Researcher: The target is the plasmid stabilization protein from Polaribacter: MIIKWTDLAYDSFEDEIDFIINKWNKKEALKFSVLVQGFLILLEENPYLGKMSSYKGFRQFVLSTQTKIWYKIDEKMEIIYISFFWNNKKHPTNLIKYLK

The starting minibinder is: DNDEEILLEVEVLLTIVANIKEMVEEDDVNKKDLKSWIKVAKKILKELRKALKSAKSKNVKDAIQKLIDLVKKVIKKIEKMLQ

Folding the sequences together gives this model.
Amino acid sequence: MIIKWTDLAYDSFEDEIDFIINKWNKKEALKFSVLVQGFLILLEENPYLGKMSSYKGFRQFVLSTQTKIWYKIDEKMEIIYISFFWNNKKHPTNLIKYLK
Amino acid sequence: DNDEEILLEVEVLLTIVANIKEMVEEDDVNKKDLKSWIKVAKKILKELRKALKSAKSKNVKDAIQKLIDLVKKVIKKIEKMLQ
Repeated sequence: MIIKWTDLAYDSFEDEIDFIINKWNKKEALKFSVLVQGFLILLEENPYLGKMSSYKGFRQFVLSTQTKIWYKIDEKMEIIYISFFWNNKKHPTNLIKYLK
Repeated sequence: DNDEEILLEVEVLLTIVANIKEMVEEDDVNKKDLKSWIKVAKKILKELRKALKSAKSKNVKDAIQKLIDLVKKVIKKIEKMLQ
């Protein structure tokens, strides 16, 4: 399948990179970026790699102790939409906004 | 070629396999997810075998072999659940 990123996915990915740089360093942020790339390569061939969530059509995968990647599959178009990255240190009400 | 690069790849693959293992151990696993996870696990196994051949230091080779053994156990468990 083809992977496409939403605007929110780009923004939340950069937020995660900034969080990691501020908390640790650039080397750890690079490791996170490589992890995301490795996950997306596998996801492209295996769209159901992430677990189905309780939120309509969203799938999720744990990337780290603080970060999950959320995505949806358009089966008809054969597109995987990377919807957002979620950091569990953010307020839960923000998660509800992203799921709309 | 660079053992440091190999260790980074191995760390990524370990993270993905560890999360597959946790998901496989949950109560409400369906066959569609299991089929996806075993395909991914088999691909990871191939990548780890390539990494093992490329690694030079004994410590790196030992780490890769430990992960290979883990991935094989995960694959066997999924195969039993699909029977």

Modeller: All structures and binding changes here are computed predictions, not measurements.

Researcher: What does K32Y+V40Y do? On the binder's second helix, Lys32 rests against the target's Tyr48, and Val40 against its Asn46 and Leu49.

Modeller: It is predicted to impair binding greatly. Tyr40 keeps valine's partners, but Tyr32 has no stable contact, and the binder's Val12, Ile20 and Glu26 each lose one. Two bulky rings may disturb how the binder sits.

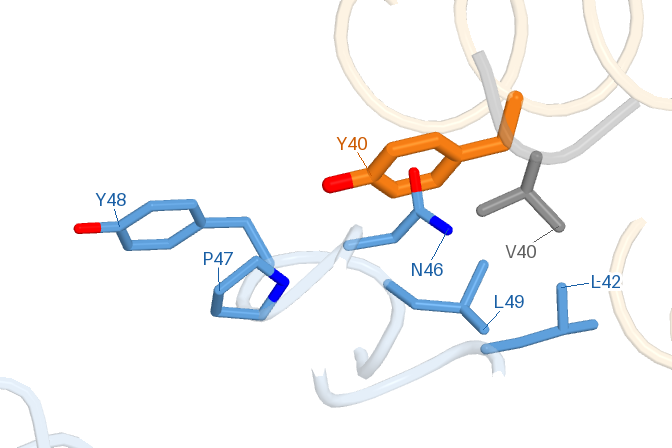
V40Y near the target's Asn46 and Leu49, with the old side chain gray, the new one orange and target residues blue. Only one of the repeated predictions is pictured each time, with dashes for its possible hydrogen bonds; the text follows the consensus of the predictions, so the two can differ.

Researcher: And K32E alone, reversing the charge beside the target's Tyr48?

Modeller: The calculation disfavors it. Glu32 loses the contact, perhaps because glutamate has less hydrocarbon chain than lysine to lay against the ring.

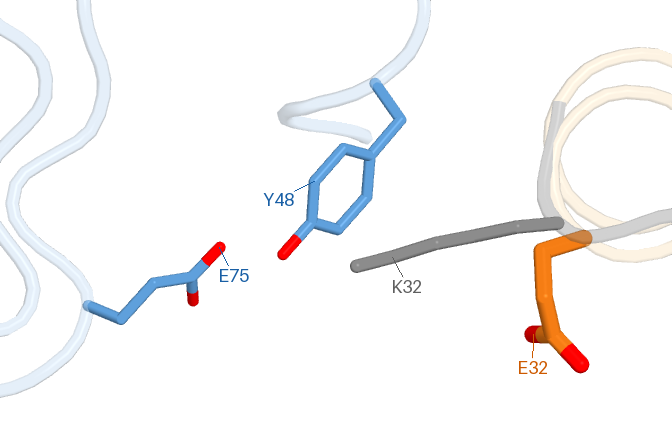
K32E with the target's Tyr48 and Glu75.

Researcher: In M23L+E26I, first-helix Met23 starts out against the target's Lys51 and Phe61, and Glu26, in the following loop, forms a salt bridge with that lysine.

Modeller: This mutant is strongly disfavored, and the model cannot place it reliably. Isoleucine cannot form the salt bridge and leucine has less reach than methionine, so either might be responsible.

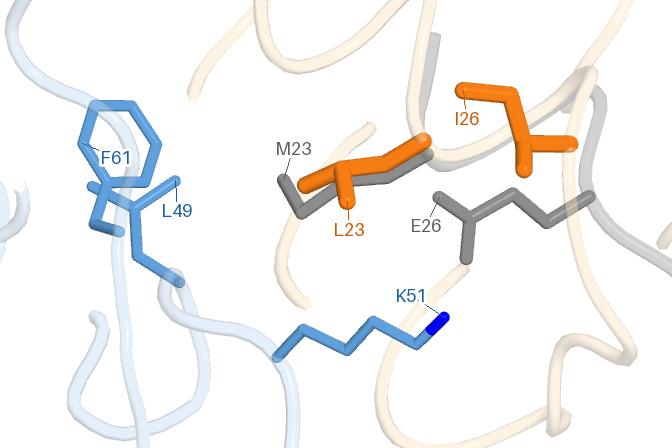
M23L+E26I near the target's Lys51 and Phe61.

Researcher: What about M23Y, putting a ring by the target's Lys51 and Phe61?

Modeller: It is predicted to improve binding and becomes the parent. Tyr23 lies against the target's Gly50 and Lys51 and hydrogen-bonds to its Gln60 backbone, while the binder's Trp37 gains a bond to the target's Tyr48 backbone. Tyrosine probably suits this strand edge because it offers both a flat surface and a hydroxyl.

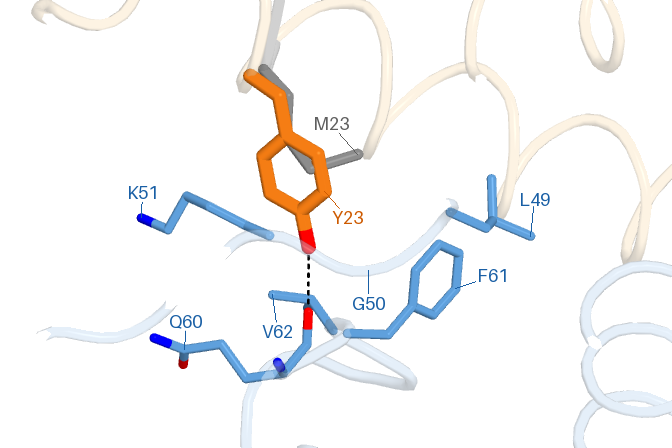
M23Y among the target's Gly50, Lys51, Gln60 and Phe61.

Researcher: Take N19W+V40K. First-helix Asn19 touches the target's Phe61 and Val62 and bonds to the Val62 backbone; Val40 meets its Asn46 and Leu49.

Modeller: The calculation heavily disfavors the pair and finds no dependable binding position. Tryptophan could crowd the strand, or lysine could put a charge against a hydrophobic surface.

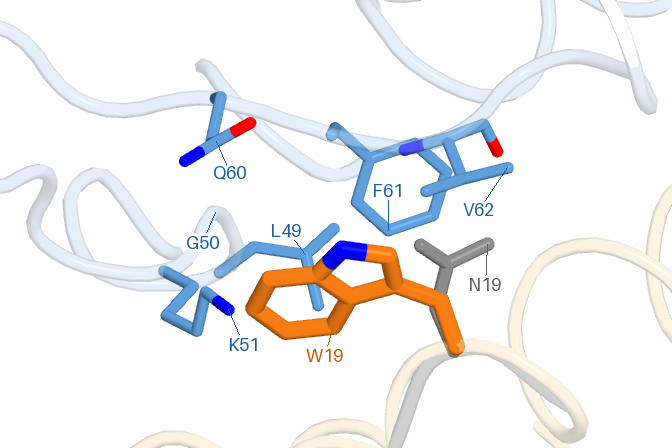
N19W, overlaid on the parent's pose, near the target's Phe61 and Val62.

Researcher: How does I16Q+K32M fare? First-helix Ile16 packs against the target's Leu42 and Phe61, and Lys32 lies on its Tyr48, near the likewise positive Arg59.

Modeller: It is predicted to impair binding severely. Both replacements keep the packing partners, and Gln16 adds a bond to the target's Gly38 backbone, so the contacts alone don't explain it. Burying a polar amide in a hydrophobic patch is one plausible cost.

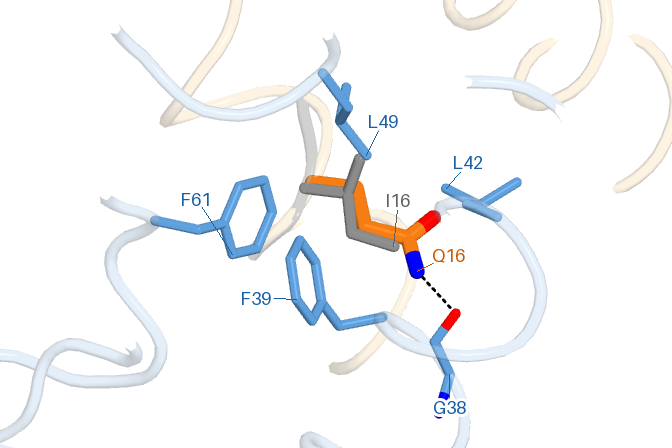
I16Q with the target's Gly38, Leu42 and Phe61.

Researcher: Consider N19Q+W37R. Asn19 has its contacts with the target's Phe61 and Val62, while second-helix Trp37 rests on the target's Leu49 and bonds to the backbone at Tyr48 and Leu49.

Modeller: The calculation favors this mutant, making it the parent. Gln19 keeps the packing without the hydrogen bond. Arg37 still rests on Leu49 and bonds to the backbone at Leu49 and Gly50, despite the target's Arg59 nearby. The binder's Tyr23 gains Phe61, and its Ile16 trades Phe61 for Leu35 and Phe39. Arginine's long chain and hydrogen-bond donors may suit exposed backbone carbonyls, though either mutation could supply the gain.

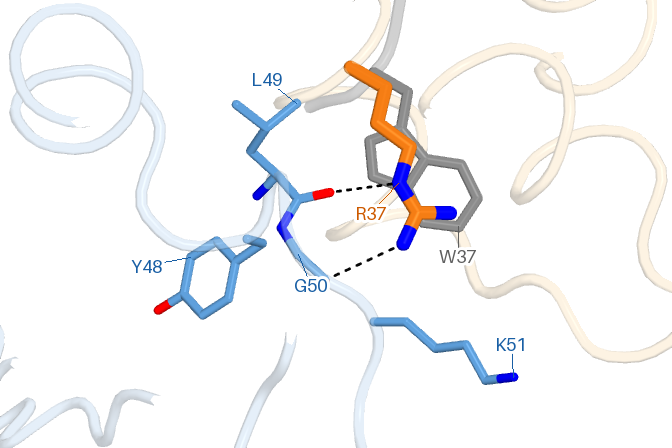
W37R beside the target's Tyr48, Leu49 and Gly50.

Researcher: What of D1S+V40A+K43R? The binder's terminal Asp1 has no lasting contact. Val40 now touches the target's Leu42, Asn46 and Leu49, and second-helix Lys43 touches Leu42 and pairs with Glu45.

Modeller: These are predicted to improve binding, and all three are carried forward. Ser1 stays free, Arg43 keeps lysine's partners, and Ala40 touches only Leu49. The binder's Ile20 gains the target's Phe61, and Ile44 its Leu42. A smaller residue at 40 may let the helices settle closer, but its effect isn't isolated.

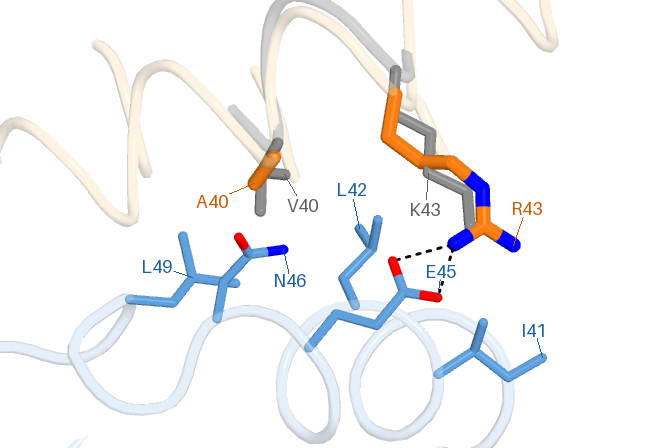
V40A+K43R with the target's Leu42, Glu45 and Leu49.

Researcher: In E11Q+Y23R, first-helix Glu11 begins in a salt bridge with the target's Lys31. Tyr23 covers the target's Gly50, Lys51 and Phe61 and bonds to its backbone at Gln60 and Val62.

Modeller: The mutant is sharply disfavored. Gln11 only grazes Lys31, Arg23 retains just Lys51, and the binder's Ile20 loses Phe61. Giving up the ring and placing a positive charge beside a lysine probably both hurt.

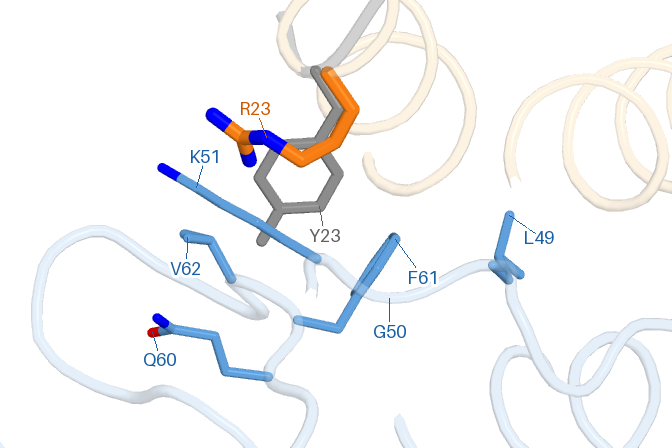
Y23R near the target's Gly50, Lys51 and Phe61.

Researcher: And E22K+D69K+K77E? Glu22 is on the binder's first helix, the others on its third, and none steadily touches the target.

Modeller: Predicted binding is essentially unchanged, and the parent stays. The new residues also make no lasting contact, which likely explains the tolerance. Tyr23 loses its contacts with the target's Gly50 and Gln60 at no evident cost.

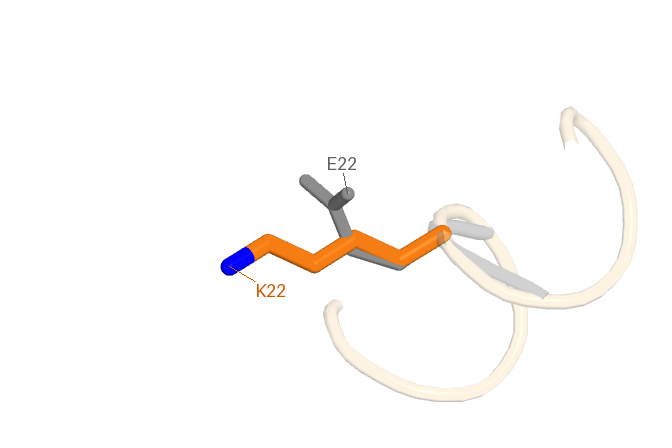
E22K, with no target residue close enough to draw.

Researcher: What does D33E do? Second-helix Asp33 forms a salt bridge with the target's Arg59.

Modeller: The calculation is about neutral, so it isn't kept. Glu33 preserves the bridge, although Tyr23 loses the target's Gly50. Either acid seems able to reach the flexible arginine.

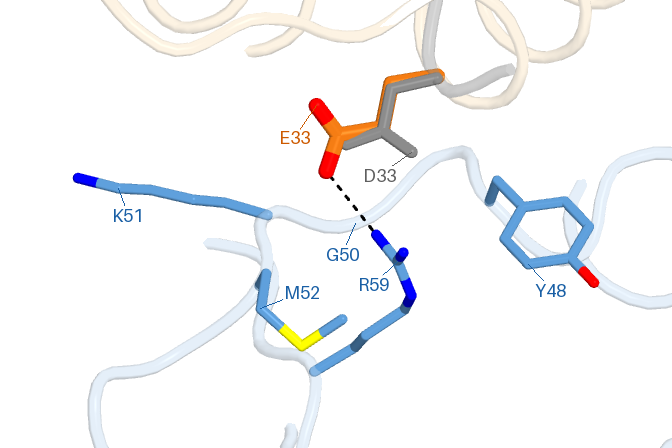
D33E with the target's Tyr48 and Arg59.

Researcher: Take V12I+Y23N+A40R. First-helix Val12 packs against the target's Val34 and Leu35, Tyr23 against its Gly50, Lys51 and Phe61, and Ala40 against its Leu49.

Modeller: This is predicted to impair binding badly, and the binder docks differently. Ile12 meets the target's Ile17, Ala29 and Leu30; Asn23 its Lys4 and Tyr10; and Arg40 its Tyr10, Asp11 and Glu14. Losing the ring while enlarging residue 40 may spoil the original fit.

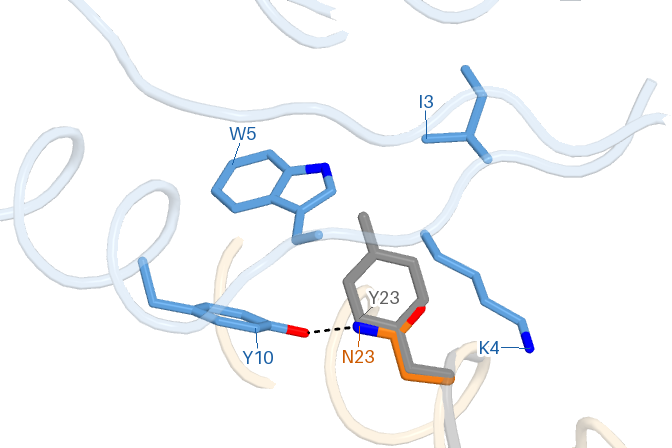
Y23N, with the parent overlaid on the new pose, near the target's Lys4 and Tyr10.

Researcher: How about Y23F+K32L+R37E? Tyr23 bonds to the target's backbone at Gln60 and Val62, Arg37 does so at Leu49 and Gly50, and Lys32 touches its Tyr48.

Modeller: The calculation strongly disfavors it. Phe23 touches only Lys51, Leu32 keeps Tyr48, and Glu37 rests on Leu49 without hydrogen bonds. The binder's Ile20 and Ser36 also lose Phe61 and Asn46, respectively. Neither phenylalanine nor charged glutamate can donate a side-chain hydrogen bond, a likely reason for the decline.

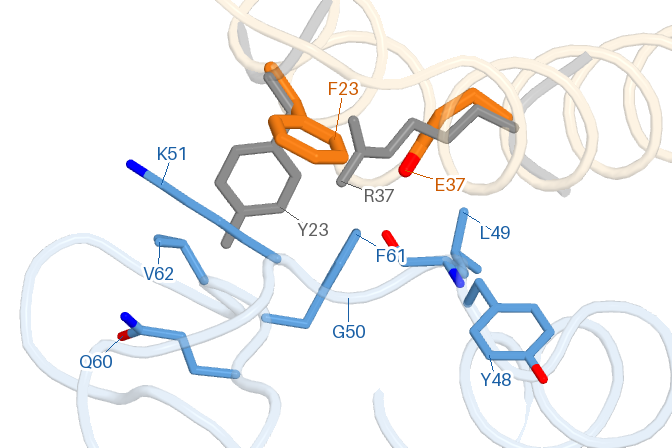
Y23F+R37E near the target's Leu49, Gly50, Gln60 and Val62.

Researcher: And E11D, shortening the acid that pairs with the target's Lys31?

Modeller: Little changes in predicted binding, and the parent remains. Asp11 has no stable contact, suggesting that this bridge contributes little and that Y23R was the larger problem in E11Q+Y23R.

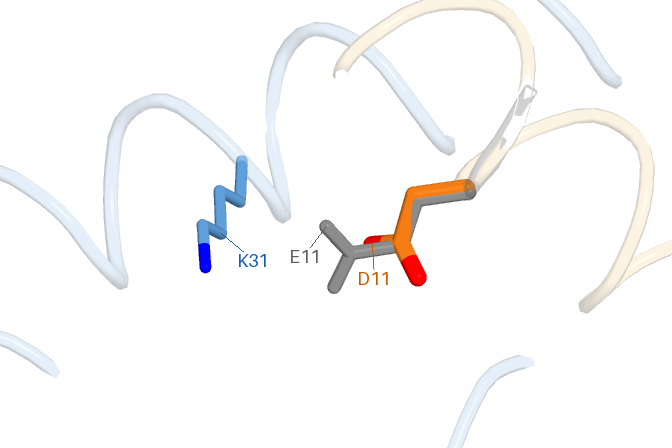
E11D and the target's Lys31.

Researcher: Consider Q19M+D33E+R37S. Gln19 touches the target's Phe61 and Val62, Asp33 pairs with its Arg59, and Arg37 holds its backbone at Leu49 and Gly50.

Modeller: It is predicted to impair binding substantially. Met19 keeps its partners, and Glu33 keeps the bridge while adding the target's Tyr48 and Met52 backbone. Ser37, however, hardly reaches Leu49, and the binder's Ile20 loses Phe61. Since D33E alone is neutral, I suspect the short serine, without excluding methionine.

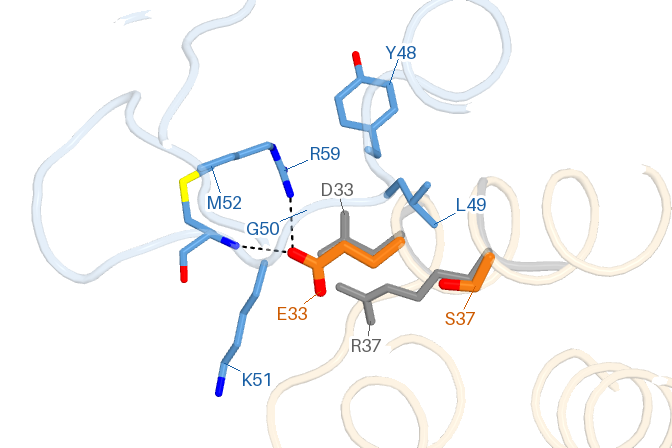
D33E+R37S with the target's Leu49, Gly50, Met52 and Arg59.

Researcher: What about I16P+Y23K+K32A? Ile16 sits against the target's Leu35, Phe39 and Leu42, Tyr23 against its Gly50, Lys51 and Phe61, and Lys32 against its Tyr48.

Modeller: The calculation disfavors it by a wide margin and gives no trustworthy arrangement. Proline may break the first helix, while the other mutations remove side chains that pack against the target.

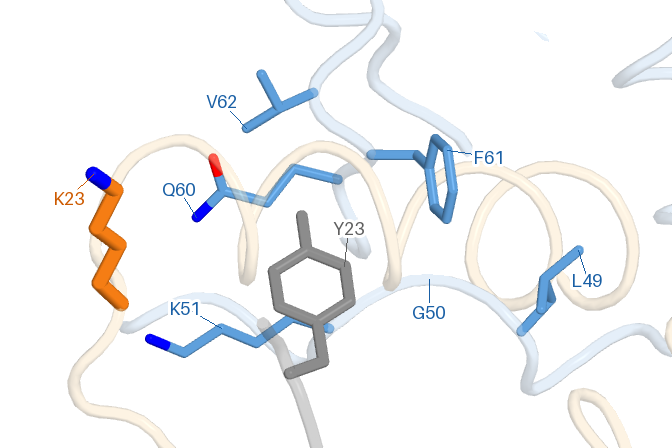
Y23K, overlaid on the parent's pose, near the target's Lys51 and Phe61.

Researcher: Which design comes out best?

Modeller: The one carrying D1S+N19Q+M23Y+W37R+V40A+K43R, with a confidently modelled interface and far better predicted binding than the start: SNDEEILLEVEVLLTIVAQIKEYVEEDDVNKKDLKSRIKAAKRILKELRKALKSAKSKNVKDAIQKLIDLVKKVIKKIEKMLQ

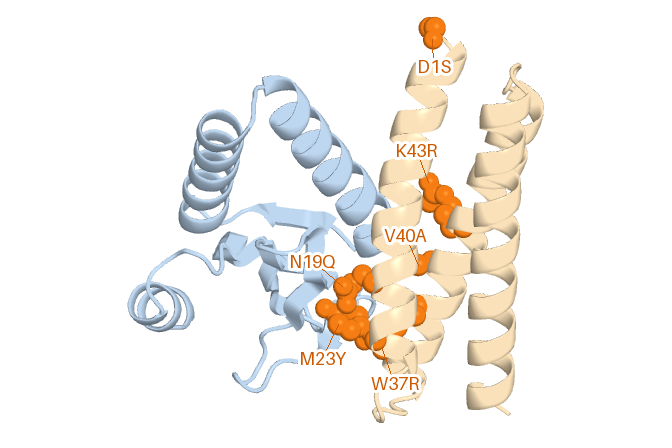
The final complex, with the target pale blue, the binder pale orange and the changed side chains as orange spheres.

Researcher: So what does this target want from a binder?

Modeller: The predictions favor hydrophobic residues at binder positions 12, 16, 20 and 44, covering the target's Val34, Leu35, Phe39, Leu42, Leu49 and Phe61, plus side chains that donate hydrogen bonds to its exposed backbone. Tyrosine at binder position 23 has the clearest support. Arginine at 37, glutamine at 19, alanine at 40 and arginine at 43 are favored too, though only within combinations. Lysine beats glutamate at 32, and either acid serves at 33 opposite the target's Arg59, while the salt bridge from 11 appears dispensable.

The calculation argues against replacing Tyr23, making 37 short or acidic, enlarging 40, or putting glutamine or proline at 16, although each of those warnings comes from mutants with several changes.